User: How can a nanobody grip a helical surface where exposed hydrophobic side chains lie among acidic and basic ones? The target is the antitoxin component of a Lactobacillales toxin-antitoxin system.

Target sequence: MVNFKEELMELLVDLLGILSEHKQRHNVNYFIETLKNMIAIIQNIENLEIPNECIEQLRKMYKSMFFPRDGLSDFYILDSDATYMTKCNTQFSSLLNRIDALLEE

Starting nanobody: QVQLQESGGGLVQAGGSLRLSCAASGSTFITVYMGWYRQAPGKEREQVAGINTLGLPRYADSVKGRFTISRDNDTVYLQMNSLKPEDTAVYYCAADVIILTPDAEYESYWGQGTQVTVSS

Predicted structure:
Amino acid sequence: MVNFKEELMELLVDLLGILSEHKQRHNVNYFIETLKNMIAIIQNIENLEIPNECIEQLRKMYKSMFFPRDGLSDFYILDSDATYMTKCNTQFSSLLNRIDALLEE
Amino acid sequence: QVQLQESGGGLVQAGGSLRLSCAASGSTFITVYMGWYRQAPGKEREQVAGINTLGLPRYADSVKGRFTISRDNDTVYLQMNSLKPEDTAVYYCAADVIILTPDAEYESYWGQGTQVTVSS
Repeated sequence: MVNFKEELMELLVDLLGILSEHKQRHNVNYFIETLKNMIAIIQNIENLEIPNECIEQLRKMYKSMFFPRDGLSDFYILDSDATYMTKCNTQFSSLLNRIDALLEE
Repeated sequence: QVQLQESGGGLVQAGGSLRLSCAASGSTFITVYMGWYRQAPGKEREQVAGINTLGLPRYADSVKGRFTISRDNDTVYLQMNSLKPEDTAVYYCAADVIILTPDAEYESYWGQGTQVTVSS
């Protein structure tokens, strides 16, 4: 049984990892710093559940990364292997959607 | 802070199989990317296989269909089937990790290497 706090933390770290892996092609500094701050907020919550006020803060921080033209929805992973590139970007989009779904609960 | 320990190398006849493993240990961290690289004498080190934080594997063309990478938490495995003499090399485990401090640092680590020798 995976609790909400643990699942959200895992997804945010996964997103941080993917962006860190591919930062050479994009300016991802804002995304990385925002994710580090979100992770720090969750790490400082001693209880298993996240207070609603913290969830609202995390949701706002997450949404702030989706600005026009250069936001997360426009981030694209490039690779010379077209099959790998497609699968990698599908995983990325799925990850973004999973985080959004958790934060809307 | 993080140490990688490879195992599973050795001598095998052509057509045989070997399974490499690499376990990451140390301070509080999360592995982001893990992979296997190899270096034959007189050649440059090349990536053999990798697996990203979400479990998506990637292979060099020379090993596709013969090698399978997998991971279980902070341990990565490389199943090598249908081995050929040209697979002879020192195999290195590599991992990119995030150290779970308030700064969430991204760091890369390498193992010491394990010899794989495939005889004809």

Model: It has to cover the greasy patches without stranding nearby charges away from water. In the starting model, CDR1 and CDR3 lie along the target helix running from Val13 to Glu21, while CDR2 reaches the region around target Tyr84 and Gln91. Numbering is sequential along each chain, not an antibody scheme. All structures and binding effects here are computed, and would need testing by experiment.

User: The first round pairs N52W with Y106R. What happens?

Model: Asn52 in CDR2 hydrogen-bonds to target Gln91, and Tyr106 in CDR3 rests on target Ser20. The predicted effect of replacing both is negative, and no reliable binding mode emerges. Either mutation could be responsible, and the starting design remains the current lead.

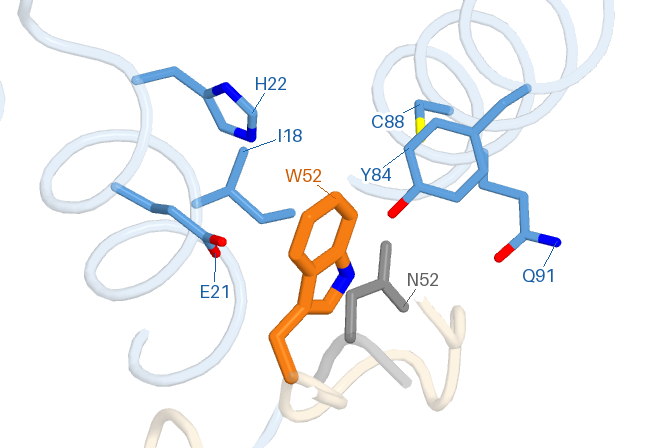
N52W is shown near target Tyr84, Cys88 and Gln91, with the old side chain gray, the new one orange and target residues blue. Only one of the repeated predictions is pictured each time, with dashes for its possible hydrogen bonds; the text goes by what most predictions agree on, which may be fewer bonds.

User: What about T101S?

Model: Thr101 in CDR3 has no lasting contact with the target. Predicted binding is essentially unchanged, so threonine stays. Serine makes no steady contact either, suggesting that the missing methyl group matters little.

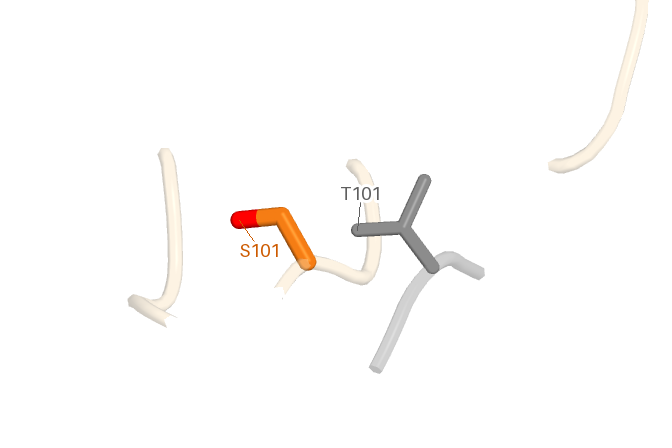
T101S is shown with the old binder laid onto the new pose.

User: And P57Q?

Model: Pro57 in CDR2 only grazes target Tyr84. The mutation is predicted to weaken binding and is dropped. The nanobody's placement becomes uncertain, which so slight a contact cannot explain; proline's rigid ring may help shape the loop.

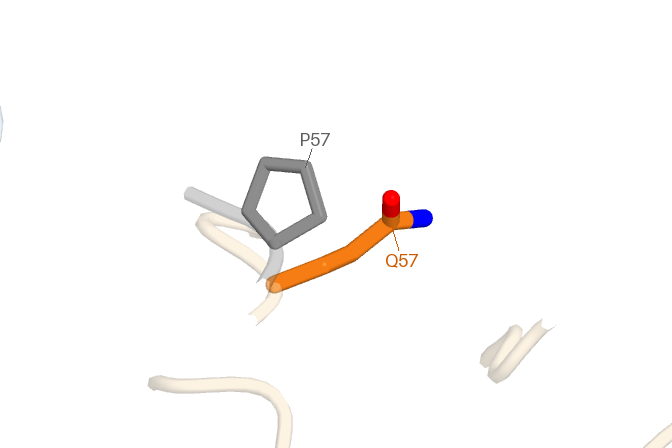
The close-up shows P57Q on the binder.

User: What does L56Y do next door?

Model: Leu56 in CDR2 nestles against target Tyr84, Lys87, Cys88 and Gln91. Tyrosine is expected to reduce affinity, so leucine stays. The complex has no well-defined arrangement, perhaps because a rigid aromatic ring fits this space poorly.

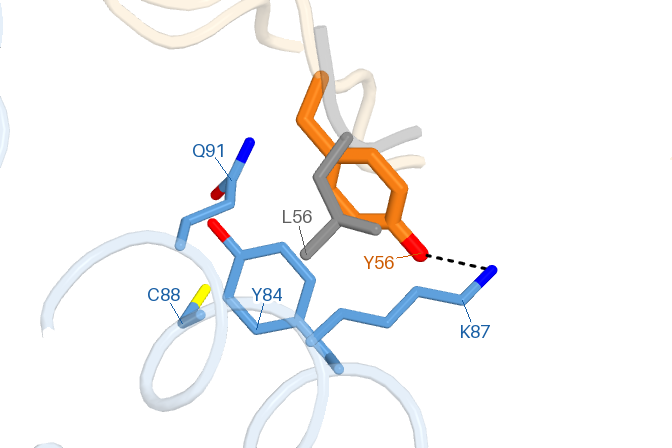
L56Y is shown with target Tyr84, Lys87, Cys88 and Gln91.

User: How does I30R fare in CDR1?

Model: Ile30 leans on target Val13. This mutation is predicted to strengthen binding and enters the current lead. Arg30 keeps that contact and adds a salt bridge to target Asp14, so its long stem and charged tip probably suit this mixed patch. Elsewhere, binder Arg58 gains a hydrogen bond to target Ser80, although binder Asp96 now approaches the like charge of target Glu21.

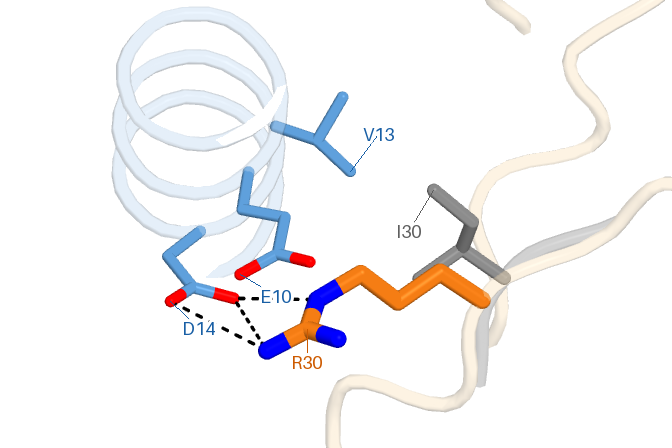
I30R is shown with target Glu10, Val13 and Asp14.

User: What about L56F?

Model: Leu56 still lies against target Tyr84, Lys87, Cys88 and Gln91. The predicted effect is negative, leaving the current lead in place. Phenylalanine touches the same residues, but its neighbours rearrange: despite some new contacts, binder Asn52 and Leu54 lose hydrogen bonds to target Gln91, and binder Thr53 loses its bond to target Asp14. Aromatic bulk seems to disturb CDR2.

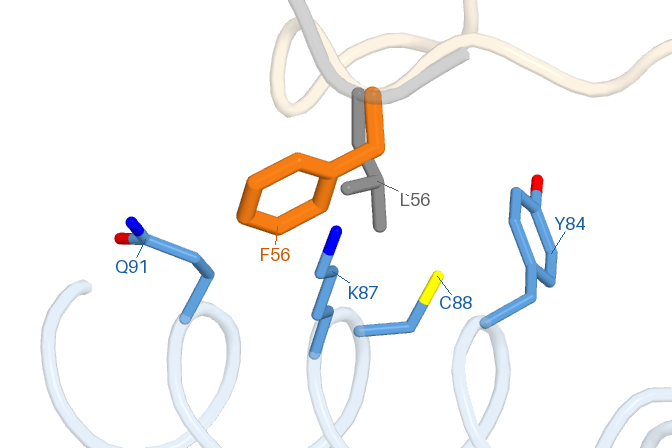
L56F appears beside target Tyr84, Lys87, Cys88 and Gln91.

User: And L54Q, in the same loop?

Model: Leu54 touches target Gln91 and hydrogen-bonds to it through the backbone. Glutamine is expected to enhance affinity and joins I30R in the current lead. Gln54 still touches Gln91 but lacks the backbone bond, so the contacts do not explain the gain. A polar side chain may simply suit these surroundings better.

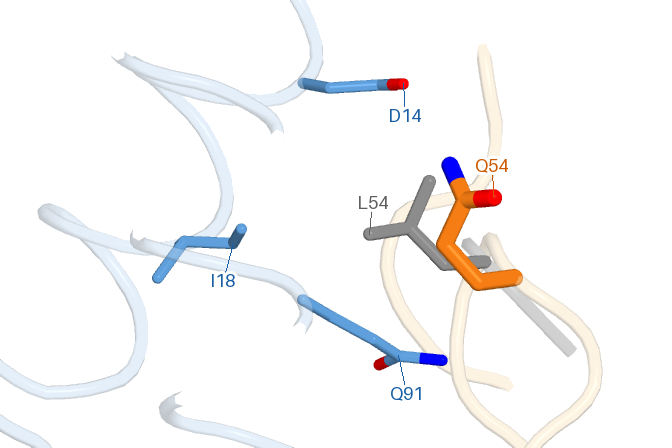
L54Q is shown with target Asp14, Ile18 and Gln91.

User: What comes of L100Y?

Model: Leu100 in CDR3 makes a backbone hydrogen bond to target Gln43. Binding is predicted to weaken sharply, and the mutation is discarded. No dependable pose remains. Tyrosine could form the same backbone bond, so its larger side chain may keep the loop from seating.

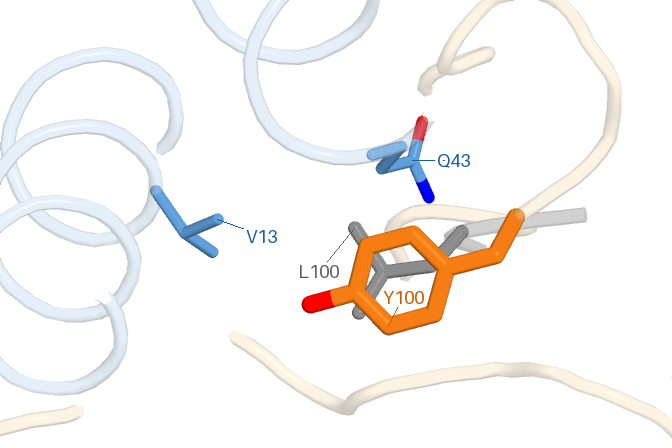
L100Y is shown with target Val13 and Gln43.

User: This round combines P57T and I98L. What is the result?

Model: Pro57 brushes target Tyr84, while Ile98 in CDR3 covers target Val13, Leu16 and Gly17. The predicted effect is strongly negative, and neither is kept. Thr57 still brushes Tyr84, but Leu98 loses Gly17, and binder Ala104 leaves target Ile39 while gaining a backbone bond to target Lys36. Altered branching at 98 or the loss of proline could be to blame.

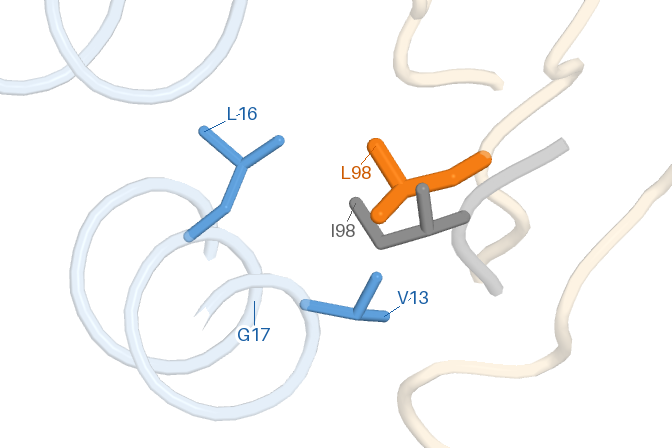
I98L is shown with target Val13, Leu16 and Gly17.

User: How about R58I?

Model: Arg58 in CDR2 forms a salt bridge with target Asp79, hydrogen-bonds to Ser80 and lies against Tyr84. Isoleucine is expected to reduce affinity greatly, so arginine stays. The binder has no convincing placement, plausibly because a short hydrocarbon can replace neither polar interaction.

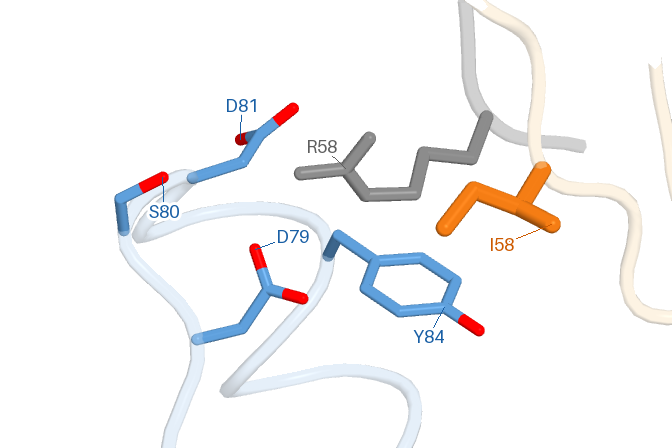
R58I is shown with target Asp79, Ser80, Asp81 and Tyr84.

User: What happens with L56E?

Model: Leu56 contacts target Tyr84, Lys87, Cys88 and Gln91. Here the predicted effect is positive, and the current lead takes on L56E. Glu56 keeps its packing against Tyr84 and Lys87 and forms a salt bridge with that lysine, although framework Lys64 loses its bridge to target Asp81. A flexible acid probably complements this spot better than leucine or either aromatic ring.

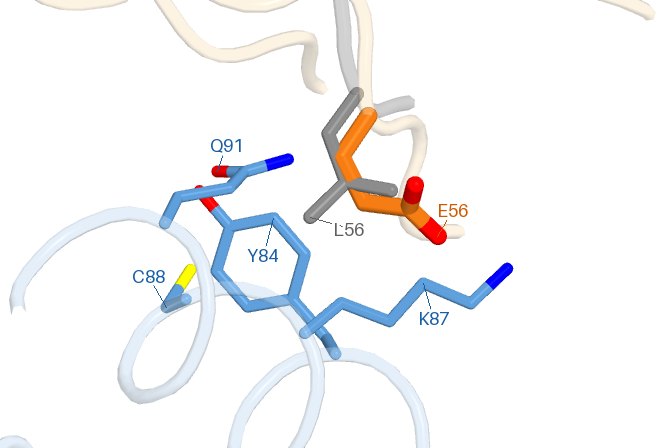
L56E is drawn with target Tyr84, Lys87, Cys88 and Gln91.

User: And D96E together with Y106K?

Model: Asp96 in CDR3 sits against target Glu21, acid beside acid. Tyr106 touches target Ser20 and Glu21 and hydrogen-bonds to the latter. The pair is predicted to weaken binding severely and is set aside. With the pose unresolved, the cause is unclear: glutamate retains the negative charge, while lysine gives up the ring's packing surface.

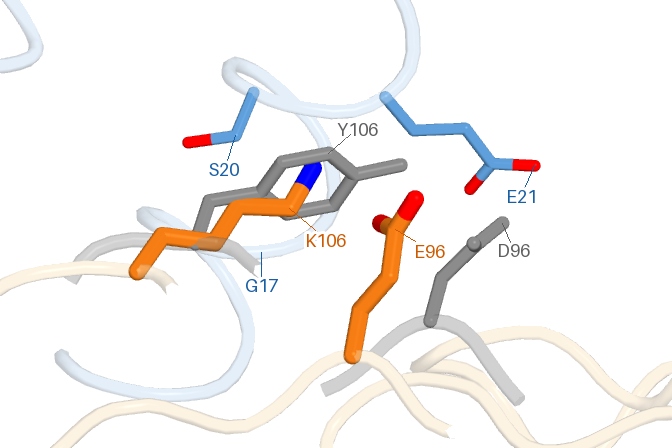
Y106K and D96E are shown with target Gly17, Ser20 and Glu21.

User: What about Y59P with L100Y?

Model: Tyr59 in CDR2 skims target Asp81, and Leu100 now touches target Val13 besides bonding to Gln43. Together the mutations are expected to reduce affinity substantially, so the current lead stands. The binding mode is undefined. L100Y was already unfavorable alone and may suffice to explain this, leaving proline's role unknown.

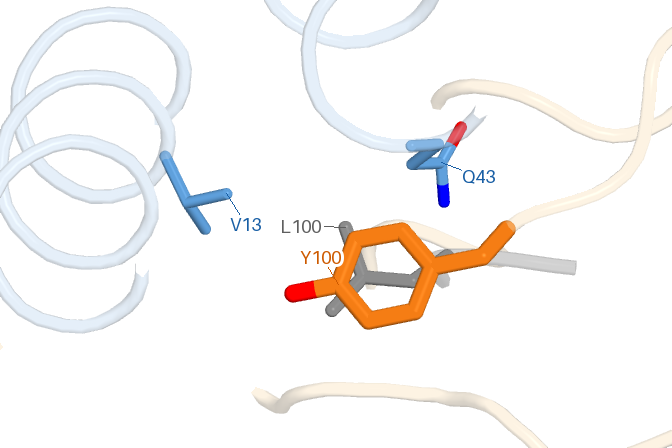
L100Y appears beside target Val13 and Gln43.

User: What does A104H do?

Model: Ala104 in CDR3 rests on target Ile39. The predicted effect is markedly negative, and alanine is retained. Histidine still reaches Ile39, but binder Leu100 loses its backbone bond to target Gln43, and binder Arg30 loses packing against target Asp14. The larger side chain may push the loop out of position.

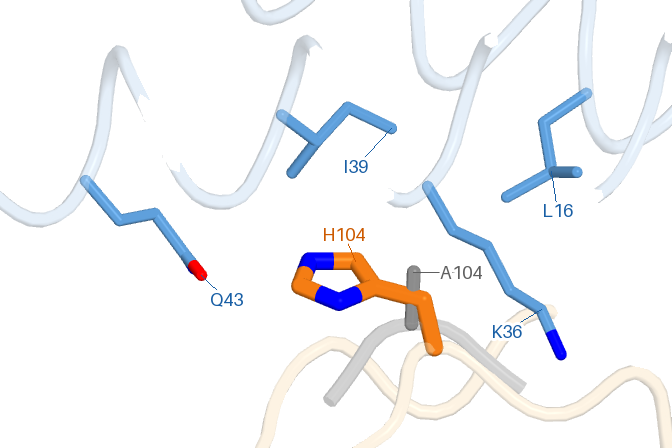
A104H is shown with target Leu16, Lys36, Ile39 and Gln43.

User: How does a round with T53S and D96H turn out?

Model: Thr53 in CDR2 now scarcely reaches target Asp14, and Asp96 still abuts target Glu21. The pair is predicted to strengthen binding, and both enter the current lead. Ser53 lightly touches target Ile18, while His96 packs against Glu21 and hydrogen-bonds to it. Trading repulsion for a hydrogen bond is a plausible reason, but neither mutation is assessed alone.

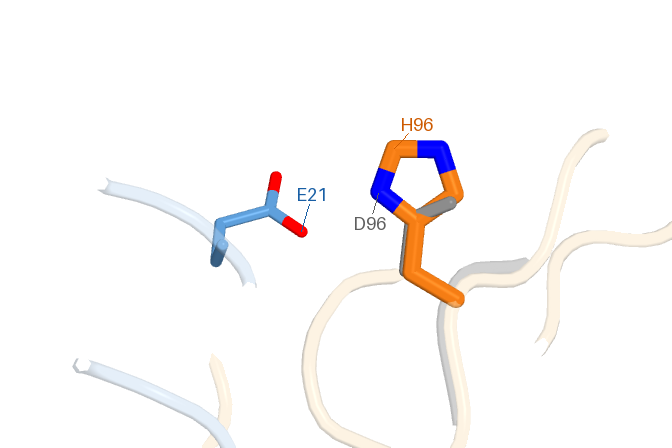
D96H is shown with target Glu21.

User: What about R30N?

Model: Arg30 stretches across target Glu10, Val13 and Asp14, forming a salt bridge with Asp14. Asparagine is expected to reduce affinity steeply and is not adopted. No trustworthy pose emerges, probably because the short, neutral amide lacks both reach and charge.

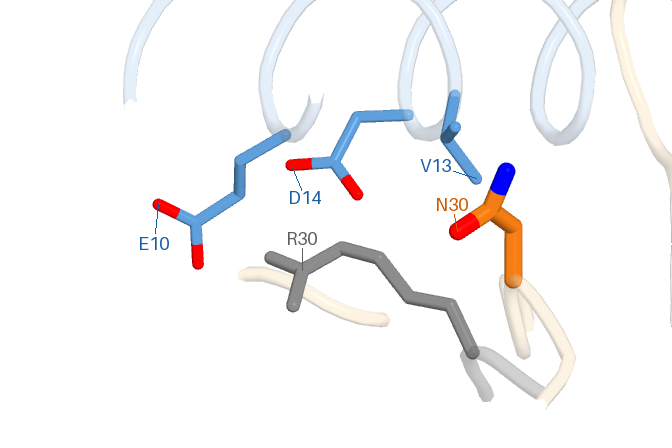
R30N is laid onto the earlier design's pose, beside target Glu10, Val13 and Asp14.

User: And P102S?

Model: Pro102 in CDR3 makes only glancing contact with target Gln43. Expected affinity stays about level, and the current lead is unchanged. Serine has no persistent contact, and binder Ala104 slips off target Ile39, apparently at little cost.

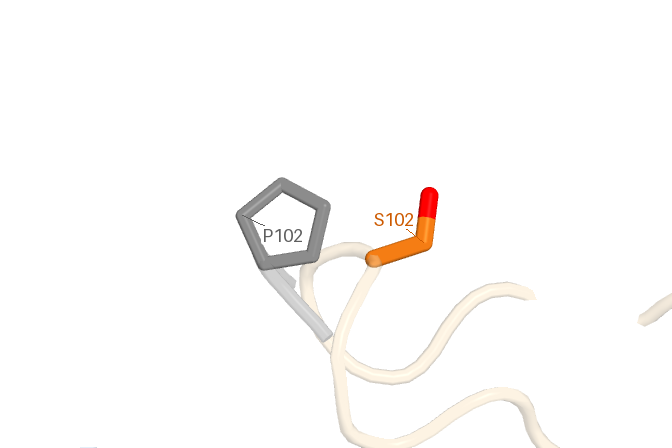
P102S is shown with the old binder superimposed on the new pose.

User: Which design comes out best overall?

Model: The one carrying I30R, T53S, L54Q, L56E and D96H. It is predicted to bind far better than the starting nanobody, with a confidently modelled interface.

Final sequence: QVQLQESGGGLVQAGGSLRLSCAASGSTFRTVYMGWYRQAPGKEREQVAGINSQGEPRYADSVKGRFTISRDNDTVYLQMNSLKPEDTAVYYCAAHVIILTPDAEYESYWGQGTQVTVSS

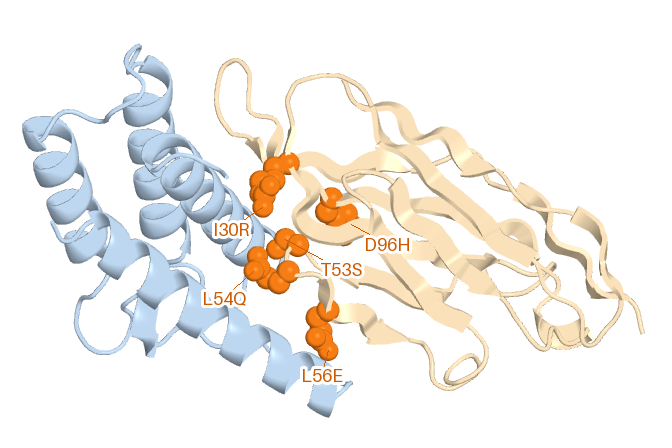
The whole final complex is shown with the target pale blue, the binder pale orange and the mutated side chains as orange spheres.

User: What does this target want from a binder?

Model: The predictions favor polar partners for its acids around a closely fitted hydrophobic patch. On the binder, that means long, positive Arg30 and Arg58 facing target Asp14 and Asp79, with hydrogen-bonding His96 and Tyr106 beside target Glu21. Binder Ile98, Leu100 and small Ala104 cover the patch around target Val13, Leu16 and Ile39. In the final model, binder Lys64 and Glu105 also form salt bridges with target Asp81 and Lys36, respectively.

Near target Tyr84, Lys87 and Gln91, the predictions favor a polar CDR2 with Asn52, Gln54 and Glu56, although the final model shows Glu56 packing without its earlier salt bridge. They argue against aromatic bulk at binder positions 56, 100 and 104, against short neutral replacements for either arginine, and probably against giving up Pro57.